# Fitting a minibinder to a GyrI-like domain

How does a small helical protein grip a surface where aromatic rings lie beside acidic side chains? Rings favor being covered, while carboxylates resist losing their water unless a polar partner replaces it. That is the problem posed by this site on a GyrI-like domain-containing protein from Actinomadura.

The target sequence: MLAVSSLISRTTRLVIVDHGMFGFFDEGGRYPEVKTSDITWFAATNGEVLISAAQELVKPAMQFEHWDGEPDPPDAAAEREATFPFQVTHGTIGLNFIAAGSEPEVFRLPPGQYTVHLAAYHLTEVMQEVEGMYRQYDDYDNPNFTLRRDGLLGKELYIAQFWSRSA

The starting minibinder, 77 residues long: SRRDDPEGLKRAVEDVLARHGLTKGFTGHLMRKAIHDLEEGLNFMLAALKFLEQAHRVTKDPEIKEELREIIDEYSN

Co-folded model of the target and the binder:
């Protein structure tokens, strides 16, 4: 039987997308800013991550996970994924909503050096649904538009899994 | 390069909105979202171009679709 990593903690938040982006950061840390030229679907430094979201009509979900070691790949295939180092200086992660503000202390984990696996799900599906709505409806005021939009809440999903770097 | 000219892109998009009288609808809405991002300068150029691509994909007007294609191509290179 192979050793299996265990989930220690998990938190999920709906996020505000502003200027096509949202992100998360090492609260109270010192880190290089993400450069605009580095952004593809995301960009990261040792303490800041910015994500270029698929759409802005409805809030995506951002899920944070702390694992006791490298987690197994999820059952569902991610549309986007990347692995990168990340420093947690004071034990809290905040959310960055660009000009719309921030949400502090979203996720707690011990201070230290981490590996992060970031994965995104349902990007194409949500984007296609949103564009279908823009083609079908004339404005926001239709009750069926609102119902359909609300049904997409949190369906664009980002998961960041953190585990300690052993050296 | 045109990639470094958010004011030029903003003016091009404003011209399309004005010439076609796009005061309502999602095509015009997406184009105005792009203009809003461009008022923040180069840092949000990526977001503005994404809104314009979305407007291009959803608009039913072939003239606007062609004009958006031309503008997007000009400022993406």
């Amino acid at each position: 039987m192979l050793a299996v990593s265990s989930l220690i903690s998990r938190t999920t938040r709906l996020v505000i997308v502003d200027h096509g982006m949202f992100g998360f950061f090492d609260e109270g840390g010192r880190y290089p800013e993400v450069k605009t030229s580095d952004i593809t679907w995301f960009a990261a430094t040792n303490g800041e991550v910015l994500i270029s979201a698929a759409q802005e009509l409805v809030k995506p979900a951002m899920q944070f996970e702390h694992w006791d070691g490298e987690p197994d790949p999820p059952d569902a295939a991610a549309e986007r994924e990347a692995t990168f180092p990340f420093q947690v200086t004071h034990g809290t992660i905040g959310l960055n909503f660009i000009a719309a503000g921030s949400e502090p202390e979203v996720f707690r984990l011990p201070p230290g050096q981490y590996t992060v696996h970031l994965a995104a799900y349902h990007l194409t599906e949500v984007m296609q649904e949103v564009e279908g709505m823009y083609r079908q409806y004339d404005d926001y005021d239709n009750p069926n538009f609102t119902l359909r939009r609300d049904g997409l809440l949190g369906k664009e999903l980002y998961i960041a899994q953190f585990w300690s770097r052993s050296a | 390069s045109r990639r470094d000219d958010p004011e030029g892109l903003k003016r091009a998009v404003e011209d399309v909105l004005a010439r076609h009288g796009l005061t309502k609808g999602f095509t015009g809405h997406l184009m105005r979202k792009a203009i809003h991002d461009l008022e923040e300068g180069l840092n949000f150029m990526l977001a503005a171009l994404k809104f314009l691509e979305q407007a291009h994909r959803v608009t039913k007007d072939p003239e606007i679709k062609e004009e958006l294609r031309e503008i997007i191509d000009e400022y993406s290179n």

The binder faces the target with its second and third helices and their adjoining loops. Each round edits the best design so far, which we call the parent sequence. All structures and binding effects here are computed rather than measured, and they may be mistaken.

## The loops and the third helix

Is binding better after G25Y/F44Y/L46D, or not? It is predicted to be far worse. In the parent sequence, loop residue G25 grazes the target's D138, loop residue F44 rests against the target's H19, M21 and I98, and L46 on the third helix covers the target's I39. The variant cannot be placed reliably, so we cannot tell whether added bulk, a hydroxyl or a charge does the damage.

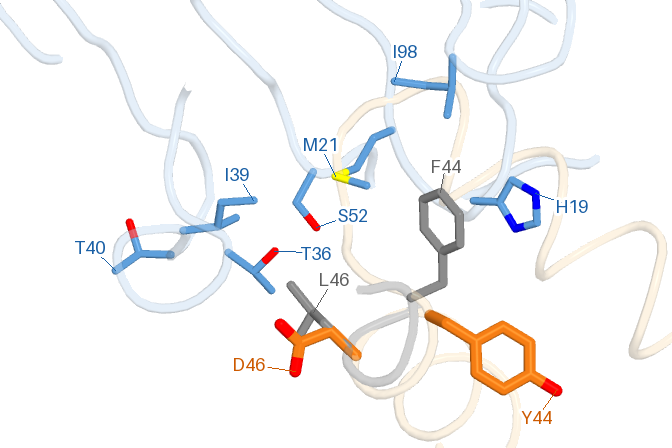
F44Y and L46D are laid onto the parent's pose near target H19, M21, I39 and I98, with old side chains gray, new ones orange and target residues blue. Throughout, dashed lines are the polar contacts of just the one model drawn; some don't hold up in repeat predictions, and the text doesn't count them.

If the K50E variant were built, would it beat the parent sequence? Probably not; they are predicted to be about even. On the third helix, K50 hydrogen-bonds to the target's S52 and the backbone of its A53. Glutamate makes no lasting contact, which suggests that those bonds are dispensable. The parent sequence keeps its lysine.

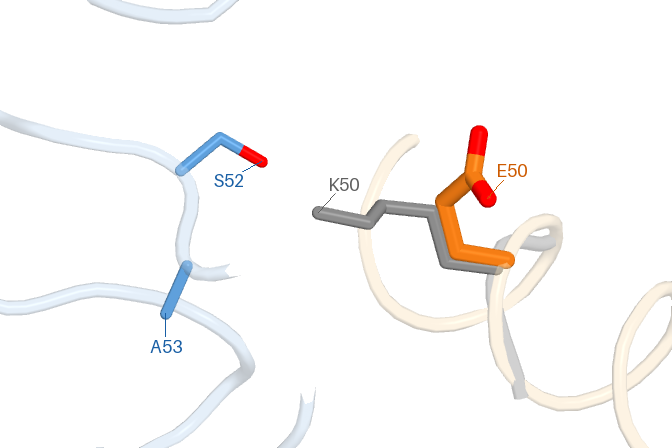
K50E is shown beside target S52 and A53.

Is F44H a gain, a loss or neutral for binding? A large predicted loss. Histidine offers a smaller, more polar ring where phenylalanine meets the target's H19, M21 and I98, and no dependable bound arrangement emerges. Methionine and isoleucine are greasy, so this patch likely needs a hydrophobic partner.

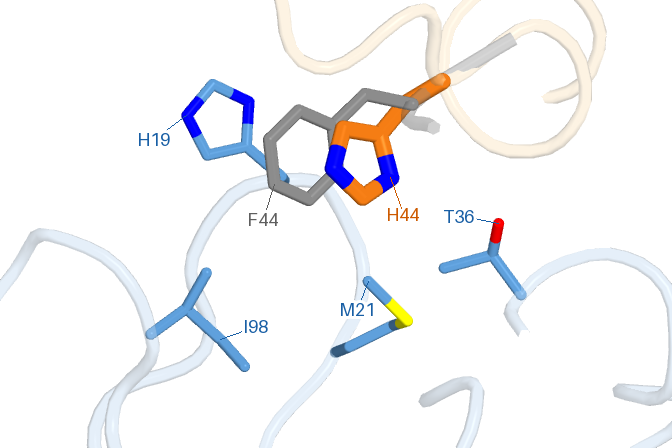
F44H is shown among target H19, M21, T36 and I98.

## The aromatic patch and the polar contacts

Does F26L/D37E/K60I improve binding, or not? No, the prediction is far worse. On the binder's second helix, F26 nestles among the target's Y134, Y137, D138, D139, Y140 and F145, while D37 hydrogen-bonds to the target's H19. The binder's loop residue K60 bonds to the backbone of target R135. With no trustworthy structure for the variant, this round cannot divide the blame.

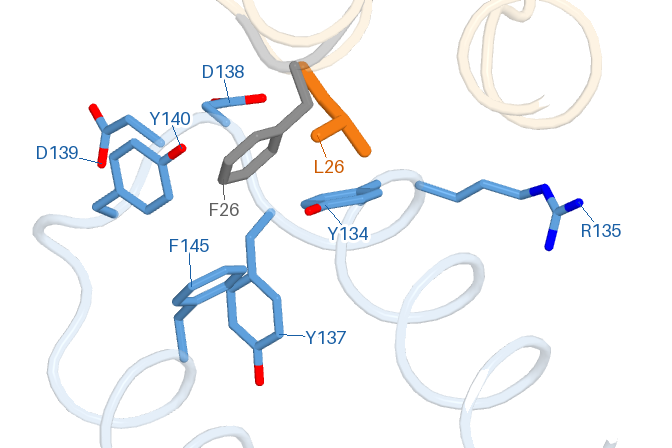
F26L is laid onto the parent's pose near target Y134, Y137, Y140 and F145.

Would a binder carrying only F26V outdo the parent sequence? Probably not; it is expected to fall far short. Valine is hydrophobic too, yet the variant finds no convincing fit. Its short, branched side chain presumably cannot span the target's aromatic patch as a broad phenyl ring does.

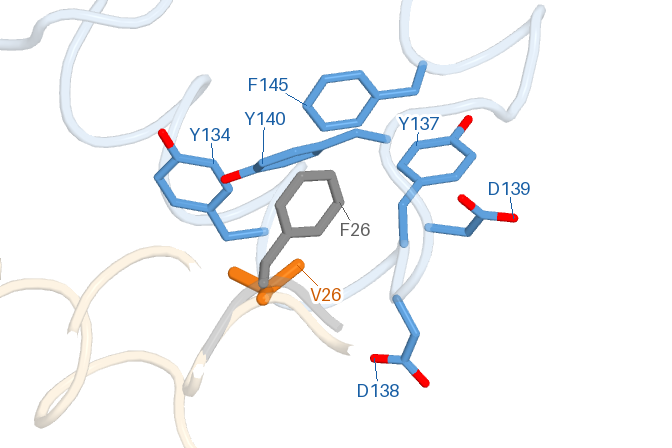
F26V is shown with target Y134, Y137, Y140 and F145.

How should we class K50A: gain, loss or neutral? A predicted loss. Alanine gives up the bonds to the target's S52 and A53, but so does glutamate, at no evident cost. The contacts therefore leave the difference unexplained, though a longer, polar side chain may suit this spot better.

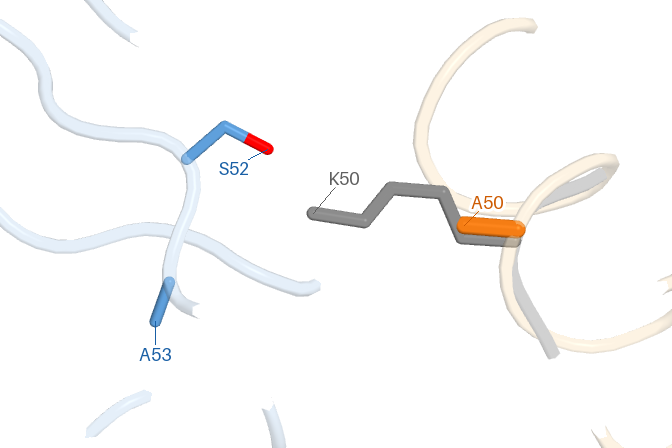
K50A is shown next to target S52 and A53.

Is binding better after N43P, or not? Better, by the prediction. In the loop between the binder's second and third helices, N43 only brushes the target's T36. With proline there, the backbone hydrogen-bonds to T36, although the binder's D37 now lies near the like-charged target E56. Proline restricts backbone rotation and may hold the loop, with neighboring F44, in a useful shape. N43P joins the parent sequence.

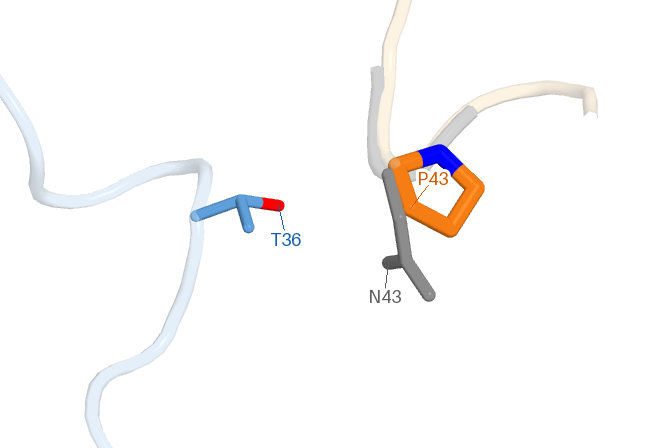
N43P is shown beside target T36.

Suppose we built F26E/F44R/K50R: would it beat the new parent sequence? Probably not; its computed binding falls far short, with no reliable placement on the target. The binder's F26 and F44 both become charged where they had covered rings or greasy side chains, and stripping water from those charges is a plausible cost. The effect of K50R, facing the target's S52 and A53, cannot be separated out.

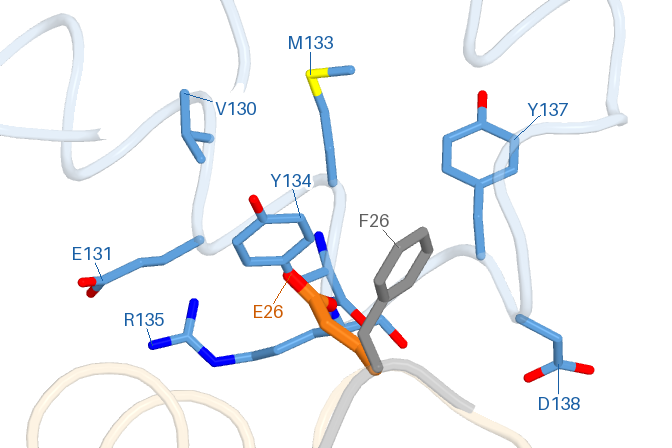
F26E is laid onto the parent's pose near target Y134, R135, Y137 and D138.

Does F26G/D37S/V58L count as a gain, a loss or neutral? A large modelled loss. Glycine trades the ring's broad packing for a backbone hydrogen bond to the target's Y140. Serine keeps a bond to the target's H19 but stops resting against it, and leucine on the third helix touches the target's Y134 and R135 but loses E131. The binder's H29 and Q54 also lose their hydrogen bonds. The missing ring is a likely cause, though it is not isolated here.

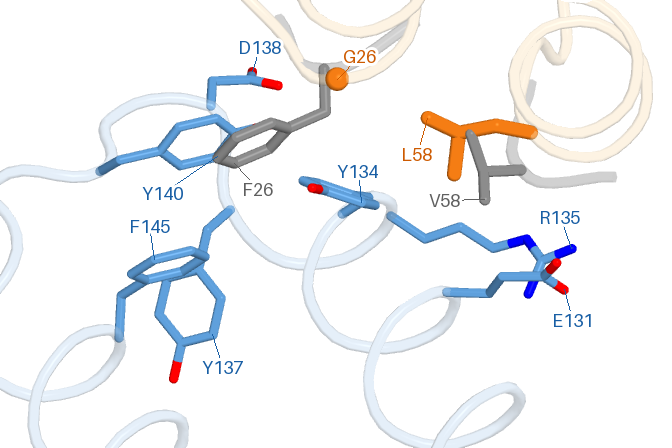
F26G and V58L are shown with target E131, Y134, R135 and Y140.

## The outer surface and the rim of the aromatic patch

Does E66Q make binding better, or not? Not better; the prediction is essentially unchanged. This position lies on the binder's fourth helix, where neither glutamate nor glutamine holds a contact with the target, so removing the charge seems to matter little. The edit is not kept.

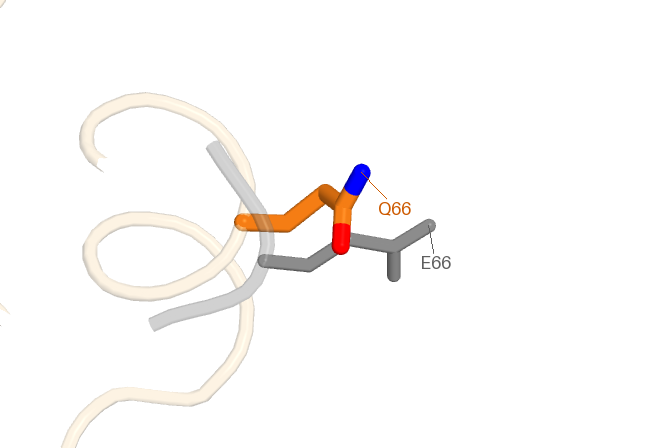
E66Q is shown with no target residue close enough to draw.

Would L30Y, once built, bind better than the parent sequence? Probably not; it is predicted to trail far behind. On the second helix, L30 leans on the target's Y134. Tyrosine keeps that contact and adds a hydrogen bond, but the binder shifts. Its F26 and K60 gain polar contacts with the target's D138, while its P43 and F44 lose the target's T36 and M21, respectively. The larger side chain seems to buy local bonds at the expense of the distant loop.

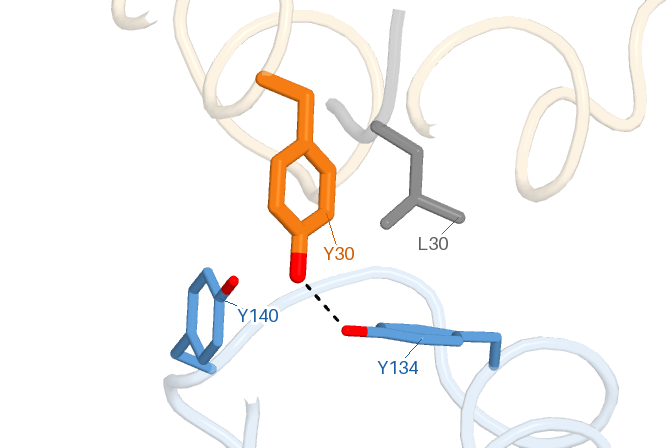
L30Y is shown with target Y134 and Y140.

Gain, loss or neutral: which is F26L/H36Y/K60N? A large loss in predicted binding, with no credible bound structure. The binder gives up its ring in the aromatic patch, adds bulk where H36 skims the target's H19, and shortens the lysine that reaches the backbone of target R135. The result fits a need for F26, but the other edits may contribute.

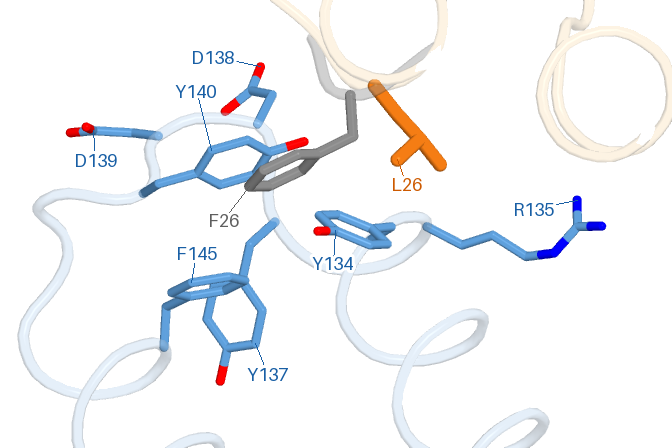
F26L is shown among target Y134, Y137, Y140 and F145.

## Around the target's T36, H19 and E56

Is binding better after P43R, or not? It is computed to be far worse. The backbone hydrogen bond to the target's T36 survives, and the binder's D37 no longer crowds the target's E56, so the contacts do not explain the drop. Since proline outperforms both asparagine and arginine, we can infer that its hold on the loop's shape matters more than that bond.

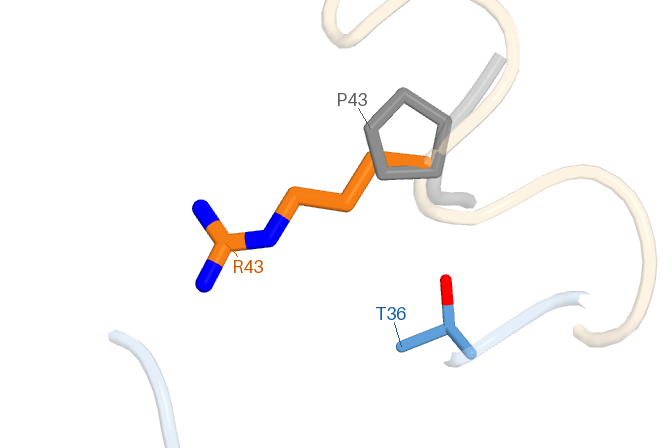
P43R is shown beside target T36.

If K33L/E40T/A47M were made, would it surpass the parent sequence? Probably not; it is expected to fall short. Binder position 33 only grazes the target's E56, before and after. Threonine gains a hydrogen bond to the target's H19 as the binder's D37 loses its own, and methionine reaches the target's M21 and S52 where alanine touched H19. The binder's Q54 also slips off the target's Y134. No single edit can be blamed for this poor exchange.

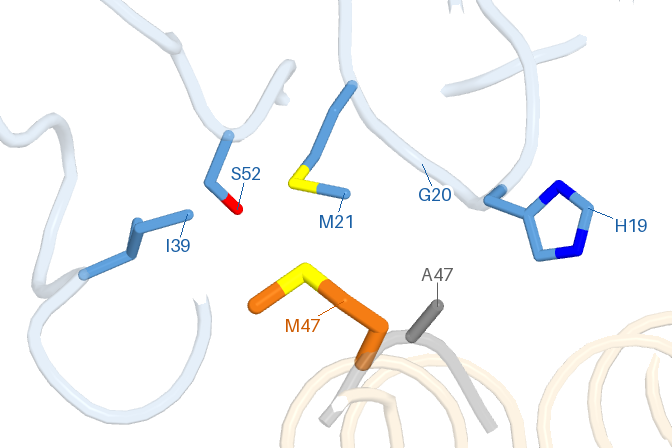
A47M is shown with target H19, M21 and S52.

Would you call D37Y a gain, a loss or neutral? A predicted gain. The binder's aspartate bonds to the target's H19 but puts negative charge near its E56. Tyrosine still lies against H19, bonds to its backbone, and also hydrogen-bonds to E56, plausibly turning repulsion into attraction. The binder's E40 gains a bond to H19 as A47 leaves it, and its K50 and F51 engage the target's G20. D37Y enters the parent sequence.

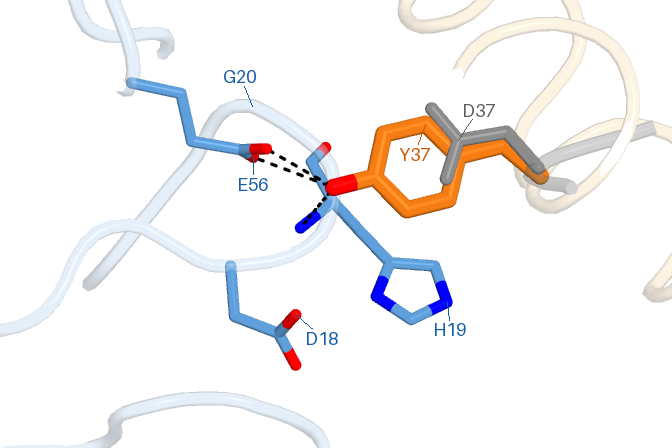
D37Y is shown with target D18, H19, G20 and E56.

Is binding better after R11A/Y37D/F51K, or not? Better, yes, as modelled. Restoring aspartate brings back the like charge near the target's E56, and the binder's E40 and K50 lose their new bonds. On the third helix, however, lysine forms a salt bridge with E56 where F51 only lay against it and G20. That positive charge may also make the binder's D37 easier to accommodate. R11A, on the first helix, touches no target residue. The salt bridge is an appealing explanation, but no round isolates it, and all three edits are kept.

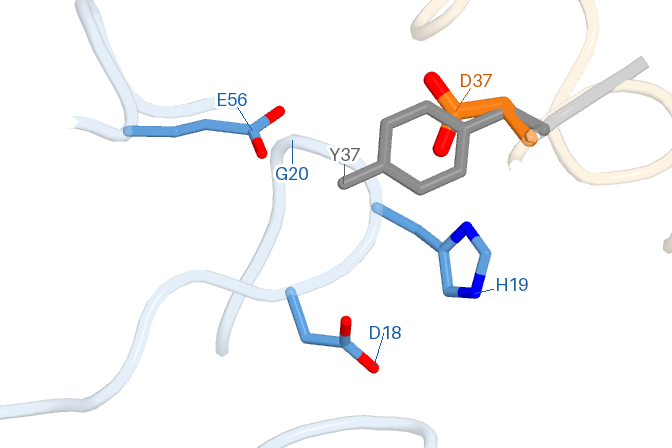
Y37D is shown with target D18, H19, G20 and E56.

## The whole interface

The best design carries R11A/N43P/F51K, with position 37 back at aspartate. Its interface is modelled with confidence, and it is predicted to bind far better than the start.

Its sequence: SRRDDPEGLKAAVEDVLARHGLTKGFTGHLMRKAIHDLEEGLPFMLAALKKLEQAHRVTKDPEIKEELREIIDEYSN

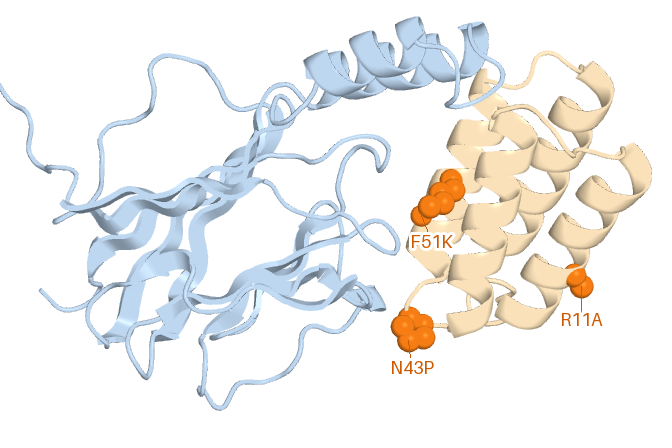
The final complex shows the target in pale blue and the binder in pale orange, with side chains that differ from the start as orange spheres.

So what does this target want? The predictions favor phenylalanine at binder position 26 for the target's aromatic patch, and another at 44 for its H19, M21 and I98. They favor leucine over tyrosine at binder position 30, proline at 43, and a long polar side chain over alanine at 50. The binder's H29, Q54 and R57 supply further polar contacts to the target's Y140 and E131, though none is tested directly.

Near the target's E56, the predictions favor a complementary partner: a hydrogen-bonding tyrosine at binder position 37 or, less certainly, a lysine at 51. They disfavor shrinking either phenylalanine or making it polar, replacing the loop proline with arginine, and adding bulk that wins a hydrogen bond while displacing the rest of the interface.